Minibinder against FlgN: mutations at a helical, mostly greasy site with charged edges

The target here is the FlgN protein from Crateriforma, or possibly one domain of it. FlgN proteins are export chaperones for parts of the bacterial flagellum. The site is mostly helical and sets two problems at once. Target residues such as L50, V54, L57, L61, V114 and F117 offer nonpolar surface that wants to be covered, but Q47, Q58, R64, R110 and Q120 sit among them and need polar or charged company. The starting design is an 84-residue minibinder that lays helices 1 and 2 across this surface. Every structure and every verdict on binding below was computed by a model; nothing was measured in a lab.

Target sequence: MTNPTWQQRVADYADRLAEINESIDLILDETRVGTINVKSEELKASQEALSAQVQNLQNMLAEREELLAADDAVGSGTTLRTRLISTRRIDDARLAKRLDEVGRQIEVTRERSVALFVCQYHLANLGQELIRLLSGSTGGDTYGHKIGKPDTTERGRGGGLFNEAA

Starting binder sequence: MSRFLAWFLLALEIFELLREAGDGGPRADESSRRLDERFARFALSFADEIERELRRRPDPDSPEDREAREAIDALRAFARAVLR

Computed backbone of the complex, before any changes:
């Protein structure tokens, strides 16, 4: 029972981070399914779910800093993984491998998030439709010929930002 | 500010927090850097589009326009940190 070792606390950190990443991954998947029907209510639900995960990640970052600064931290280095590797112990190397596995899962999730943003950008025809979506009150078509060509024109009366209240 | 823009900024924050919390792996460093750079360039393009739209609007002091300028600043700060 007693006090958990530094390594036990790092293992718990890795497991909880993997759970948070899985939750984010699911939220992004649900958002992706709805990309062709980007609706205000669907985006609100995604925003609220992601906001909760921001809090969890901020807590994880604070915990990571505490682990790196702990009096009983082993090894040397600026990351949990490098400190574990530096001890040359088999059990520490296994834990470092666990951190690597979680890191790979995170990179997949980060790739999915970029792909989702790029996809939404293109599917919404973001040159013209982004101006309309940001405006929320845009009048008719400004000029379709602006698609695929950057153009700053003074005639964008229909432009604007998204309606927050929607 | 619109829900789309607010959602996008929140997801950007998660993108950053995941990288930091993930402690970084050696094999992912180059791939992770390319991903960050791709996203940073997208963020700059998006910020430029928002800024162009804001110049057309009649009331720069509206709450919506202030939120959009904050979003532009956040997008550009992210990109500067990545692309320097």
């Amino acid at each position: 029972m007693t006090n958990p070792t530094w390594q036990q606390r790092v293992a718990d950190y890795a497991d909880r981070l993997a759970e948070i990443n899985e939750s984010i991954d699911l939220i992004l998947d649900e958002t992706r399914v709805g990309t062709i029907n980007v609706k205000s209510e669907e985006l609100k639900a995604s925003q609220e779910a992601l906001s909760a995960q921001v809090q969890n990640l901020q807590n994880m970052l604070a915990e990571r800093e505490e682990l790196l600064a702990a009096d009983d931290a082993v090894g040397s280095g600026t990351t949990l993984r490098t400190r574990l590797i530096s001890t040359r112990r088999i059990d520490d190397a296994r834990l470092a491998k666990r951190l690597d596995e979680v890191g790979r899962q995170i990179e997949v999730t980060r790739e999915r998030s970029v792909a989702l943003f790029v996809c939404q950008y293109h599917l919404a025809n973001l040159g013209q439709e982004l101006i309309r979506l940001l405006s929320g009150s845009t009048g008719g078509d400004t000029y379709g010929h602006k698609i695929g060509k950057p153009d700053t024109t003074e005639r964008g009366r229909g432009g604007g930002l998204f309606n927050e209240a929607a | 500010m619109s829900r789309f823009l607010a959602w996008f900024l929140l997801a950007l924050e998660i993108f950053e927090l995941l990288r930091e919390a993930g402690d970084g792996g050696p094999r992912a460093d180059e791939s992770s850097r390319r991903l960050d750079e791709r996203f940073a360039r997208f963020a700059l393009s998006f910020a430029d589009e928002i800024e162009r739209e804001l110049r057309r609007r009649p009331d720069p002091d509206s709450p919506e326009d202030r939120e959009a300028r904050e979003a532009i600043d956040a997008l550009r700060a992210f990109a500067r940190a990545v692309l320097r």

Each variant below was compared with the working design, meaning the best binder so far by prediction. Numbering runs along each chain.

1. The W7V/F8Q/R19K variant, set against the starting design, was predicted to be a stronger binder of the target, so it became the working design. All three positions are in binder helix 1. W7 had covered a wide patch of the target (T31, L43, S46, Q47, L50, F117 and Q120) and hydrogen-bonded to S46, whereas V7 kept only Q47. Q8 stayed against target F117, as F8 had, and added Q120, where a polar side chain is plausibly at home. K19 kept the positive charge of R19 close to target R110. The contacts lost at position 7 don't explain a gain, and the three mutations can't be separated.

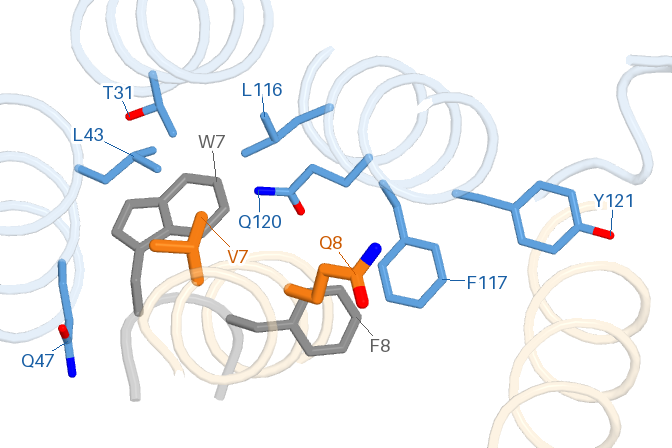
Close-up of W7V and F8Q, with the old side chains in gray, the new ones in orange and target residues including Q47, F117 and Q120 in blue. Dashes in these pictures mark polar contacts in a single prediction; the text counts only contacts that most of the models share.

2. Against the working design, F15V was predicted to leave the binder a far poorer one, and the mutation was dropped. F15 is in the middle of helix 1, where its ring lay against target R110, S113 and V114 while its backbone hydrogen-bonded to R110. V15 kept the backbone bond but touched only R110. The likely reason is size: valine is too small to cover what the phenylalanine covered.

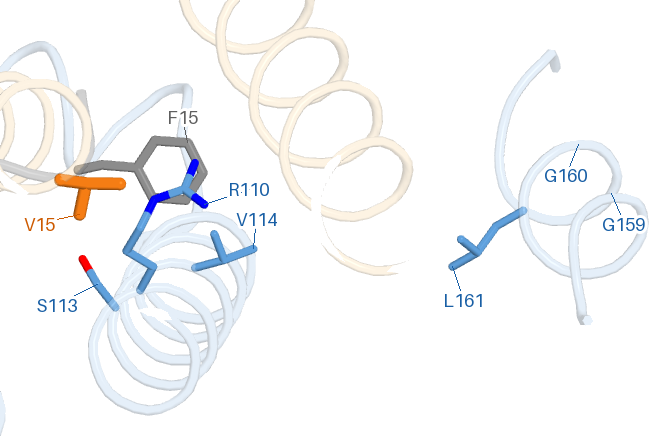
Close-up of F15V, with target residues including R110, S113 and V114.

3. Should F15Y/F39L/A68N be made, recognition of the target was predicted to deteriorate, so the working design stood. Y15 reached the same three target residues as F15, and a side-chain hydrogen bond to R110 replaced the backbone one. On helix 2, L39 still covered target V114 and F117. On helix 3, N68 lost the slight touch that A68 had made with target L134. These contacts don't account for the drop. An extra hydroxyl at position 15 may sit poorly in a largely nonpolar spot, but the three mutations came together and none can be blamed.

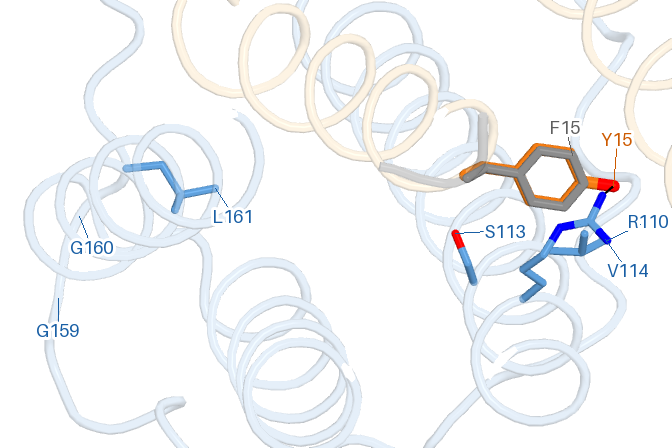
Close-up of F15Y, with target residues including R110, S113 and V114.

4. For the E13R variant, predicted affinity for the target rose relative to the working design, and R13 was carried forward. Position 13 is on helix 1, and both the glutamate and the arginine rested on target V54. The differences showed up nearby: binder F4 picked up target L43 and A124 while giving up T35, and V7 gained Q120. As the only mutation, E13R earns the credit, though its own contact didn't change. The reversed charge may suit the surroundings better, but no contact shows that directly.

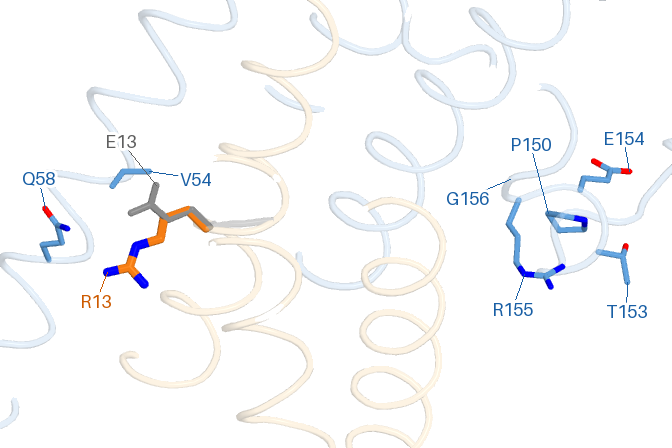
Close-up of E13R, with target residues including V54 and Q58.

5. Carrying L10S/D23V/F42Y, the binder was predicted to attach to the target less firmly, and the working design was kept. On helix 1, L10 had covered target Q47, L50 and S51, and S10 held only L50. In the loop after that helix, D23 had made a salt bridge with target R64, with further contacts to T79, L80 and R81. V23 kept just a backbone hydrogen bond to R64. On helix 2, Y42 touched the same F117, V118 and Y121 as F42. Losing both nonpolar cover and a charge pair is the probable cause, in proportions this variant can't settle.

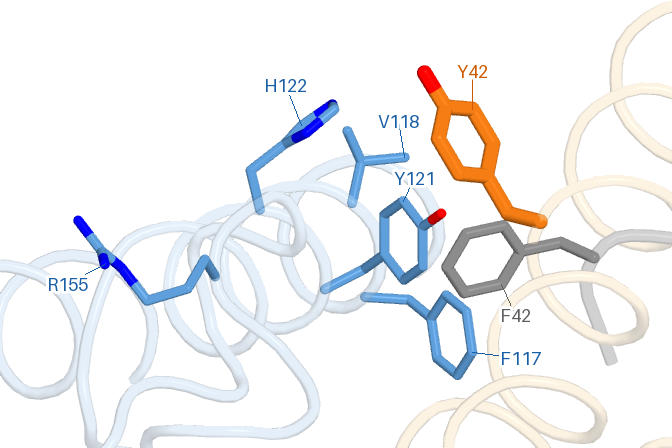
Close-up of F42Y, with target residues including F117, V118 and Y121.

6. The L17D variant, set against the working design, was predicted to be a far weaker binder of the target, and it was rejected. L17, on helix 1, had nestled among target V54, L57, Q58 and L61. With D17 the model could not settle on a reliable placement, so there are no new contacts to read. The inference is simple: a negatively charged side chain is a poor replacement for leucine among mostly nonpolar neighbors.

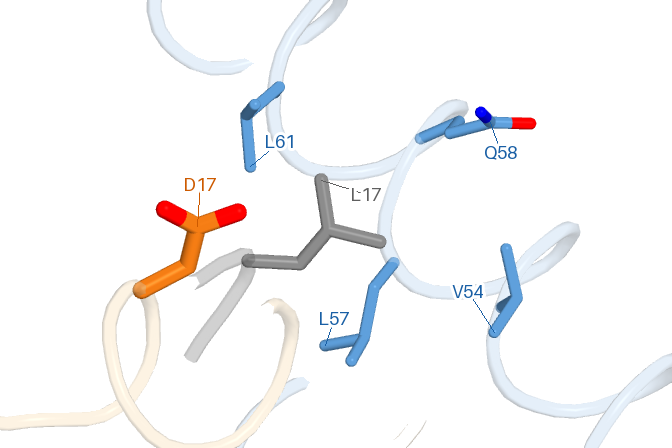
Close-up of L17D, with the variant laid onto the earlier design's pose and target V54, L57, Q58 and L61 drawn.

7. Against the working design, F15V/K19N/D23F was predicted to leave the binder a far poorer one, so nothing changed. V15 held on to target R110 but lost V114 and the backbone hydrogen bond. N19 swapped a like-charge approach to R110 for a hydrogen bond, which looks favorable on paper. F23 gave up the salt bridge with target R64 and moved onto G103 and I106. Since F15V alone had already been predicted to cost a great deal, the smaller side chain probably weighed here too. The shares of the other two are unknown.

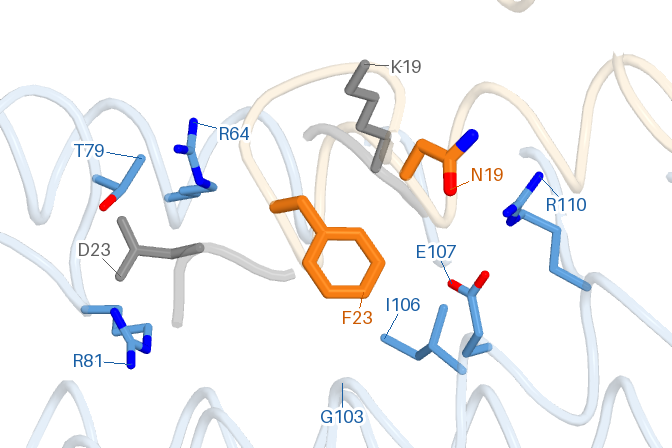
Close-up of D23F and K19N, with target residues including R64, G103, I106 and R110.

8. Should M1Q/R13H/E20L be made, recognition of the target was predicted to deteriorate badly, and the working design stayed. M1, in the N-terminal loop, had only grazed target A165, and Q1 held nothing steadily. H13 still rested on target V54, and L20 on L61, as the residues before them had. Losses appeared elsewhere: F4 let go of target L43 and A124, and S32 lost its hydrogen bond to R110. The contacts at the mutated positions don't explain so large a drop. Removing the helpful R13 may have contributed, but the variant doesn't isolate it.

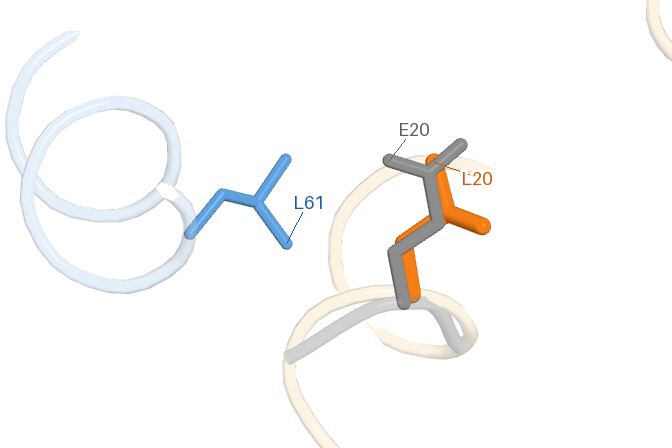
Close-up of E20L, with target L61 drawn.

9. For the A11L/F46E/E49R variant, predicted affinity for the target rose relative to the working design, and all three mutations were kept. On helix 1, A11 had touched target S113, while the larger L11 covered L116 and F117. On helix 2, E46 stayed against target F117 and Y121, as F46 had. R49 gave up the hydrogen bond that E49 made to Y121 but spread over Y121, A124 and N125. Broader cover from L11 and R49 is a reasonable explanation, though the trio can't be split.

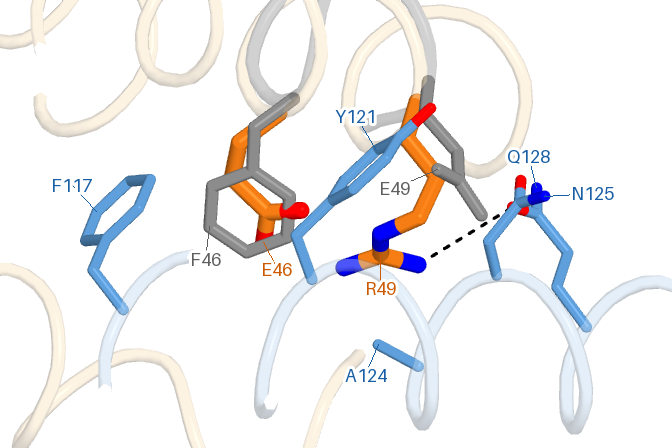
Close-up of E49R and F46E, with the old binder laid onto the new pose and target residues including F117, Y121, A124 and N125 drawn.

10. Carrying F39L, the binder was predicted to attach to the target with about equal firmness, so the working design was left alone. Both F39 and L39, on helix 2, covered target V114 and F117. Small changes elsewhere went both ways: L17 regained target L61, while the backbone of E20 lost its hydrogen bond to R64. Leucine is apparently large and greasy enough to do the phenylalanine's job here.

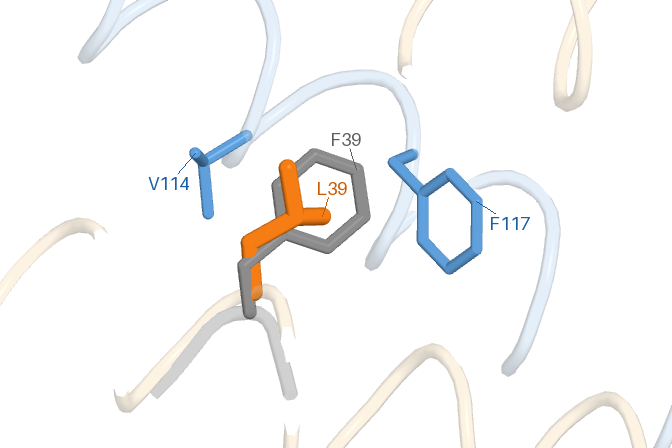
Close-up of F39L, with target V114 and F117 drawn.

11. The F15V variant, set against the current working design, was predicted to be a far weaker binder of the target, and it was dropped. This time V15 did touch target R110, S113 and V114, but the backbone hydrogen bond to R110 was gone. L35 also lost its contact with R110. So touching the same residues wasn't enough; the smaller side chain probably fills the space less well.

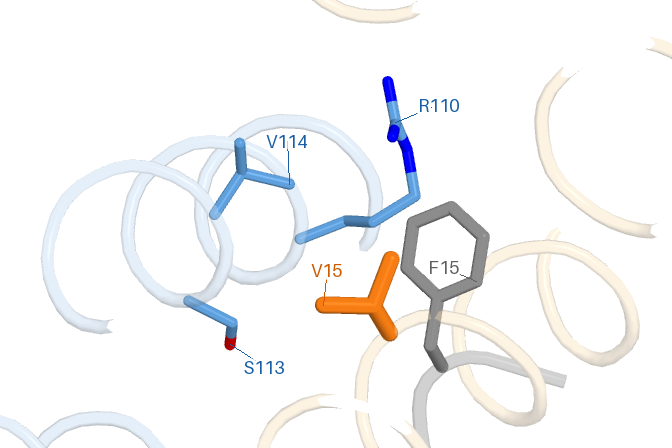
Close-up of F15V, with target R110, S113 and V114 drawn.

12. Against the working design, G22F was predicted to leave the binder essentially unchanged, and it was not adopted. G22, at the end of helix 1, had merely brushed target I106, whereas F22 covered both G103 and I106. D23 also formed a salt bridge with target R64, while E20's backbone bond to R64 disappeared. The added nonpolar contact brought no clear predicted benefit, and the contacts don't say why.

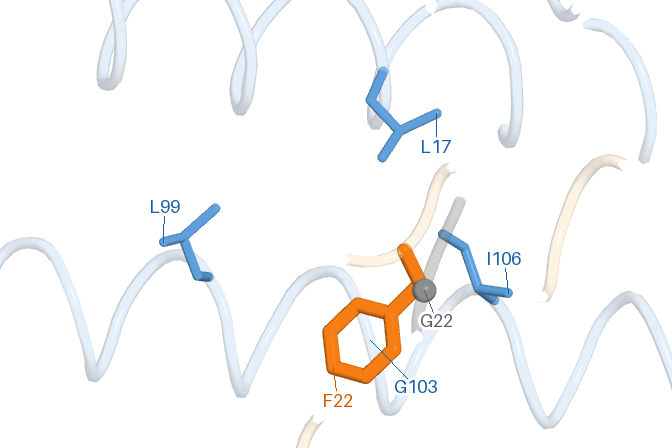
Close-up of G22F, with target residues including G103 and I106.

13. Should L17D be made in this background, recognition of the target was predicted to deteriorate severely, and the working design was retained. L17 had been covering target V54, L57 and Q58. The model placed this variant in a different pose, with D17 against L61. Putting a charge next to a leucine is again the likely problem.

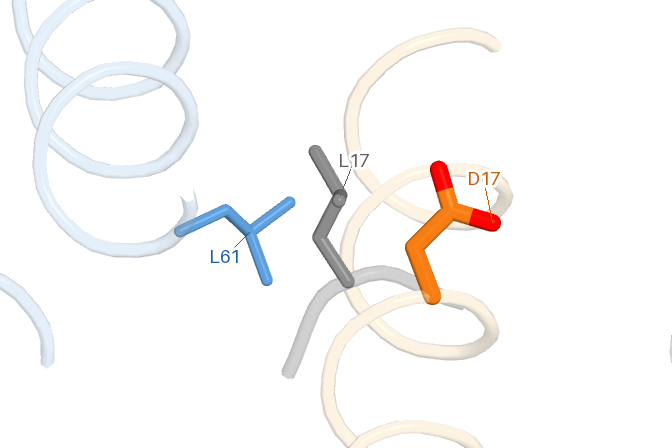
Close-up of L17D, with the old binder laid onto the new pose and target L61 drawn.

14. For the L17D/G22F/L75F variant, predicted affinity for the target fell far below that of the working design, and it was discarded. L17 and G22 had the contacts described above, and L75, on helix 3, had rested on target F117. No trustworthy pose emerged, so the new side chains can't be interpreted. G22F alone had been predicted neutral and L17D alone very costly, which points to the aspartate, but L75F was never tested by itself.

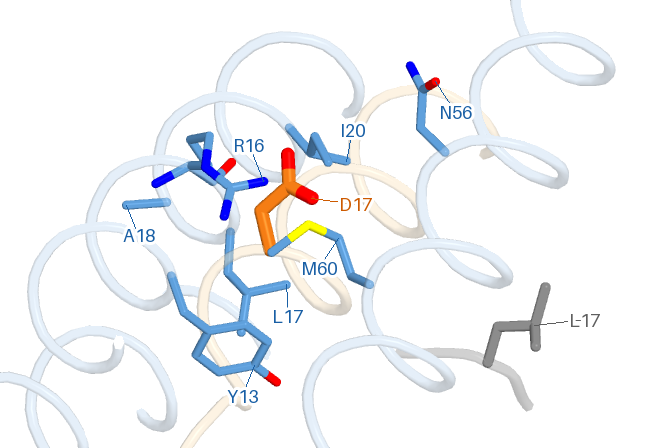
Close-up of L17D, with the variant laid onto the earlier design's pose and target residues including Y13, L17 and M60 drawn.

15. Carrying F4M, the binder was predicted to hold the target about as firmly as before, so F4 stayed. F4, near the start of helix 1, touched target T35, L43, Q120 and L123, while M4 kept only Q120. Elsewhere, I14 gained target L57 and L18 gained I24, which may have made up the difference. Both side chains are sizable and nonpolar.

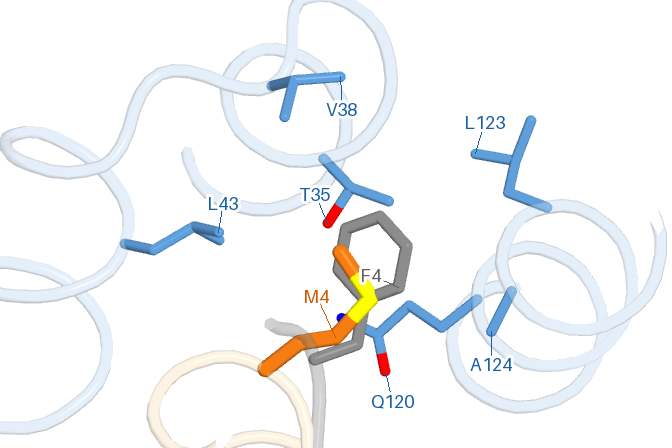
Close-up of F4M, with target residues including T35, L43, Q120 and L123.

The overall best is therefore the variant from paragraph 9, which carries W7V, F8Q, A11L, E13R, R19K, F46E and E49R. It was predicted to bind far better than the starting design.

Final binder sequence: MSRFLAVQLLLLRIFELLKEAGDGGPRADESSRRLDERFARFALSEADRIERELRRRPDPDSPEDREAREAIDALRAFARAVLR

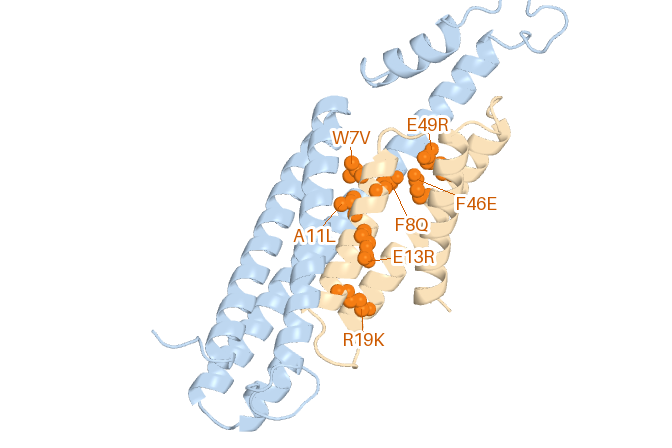
The whole final complex, with the target in pale blue, the binder in pale orange and the side chains that differ from the start as orange spheres.

What does this target want from a binder? The predictions favor a nonpolar helix 1 core. Position 17 needs a leucine-like side chain facing target V54, L57 and Q58, and aspartate there went badly every time. Position 15 wants phenylalanine against R110 and V114: valine was costly in each variant that carried it, and tyrosine came only in a losing combination. Positions 4 and 39 seem to need nonpolar bulk more than one exact shape, since methionine and leucine were tolerated there.

Around that core, arginine at 13 was favored over glutamate. Leucine at 11, glutamate at 46 and arginine at 49 were favored as a group, as were valine at 7, glutamine at 8 and lysine at 19. Keeping L10 and D23 looks prudent, though both were changed only alongside other mutations. What to avoid most is a charge at 17 or a shrunken side chain at 15, and extra bulk at 22 shouldn't be expected to help.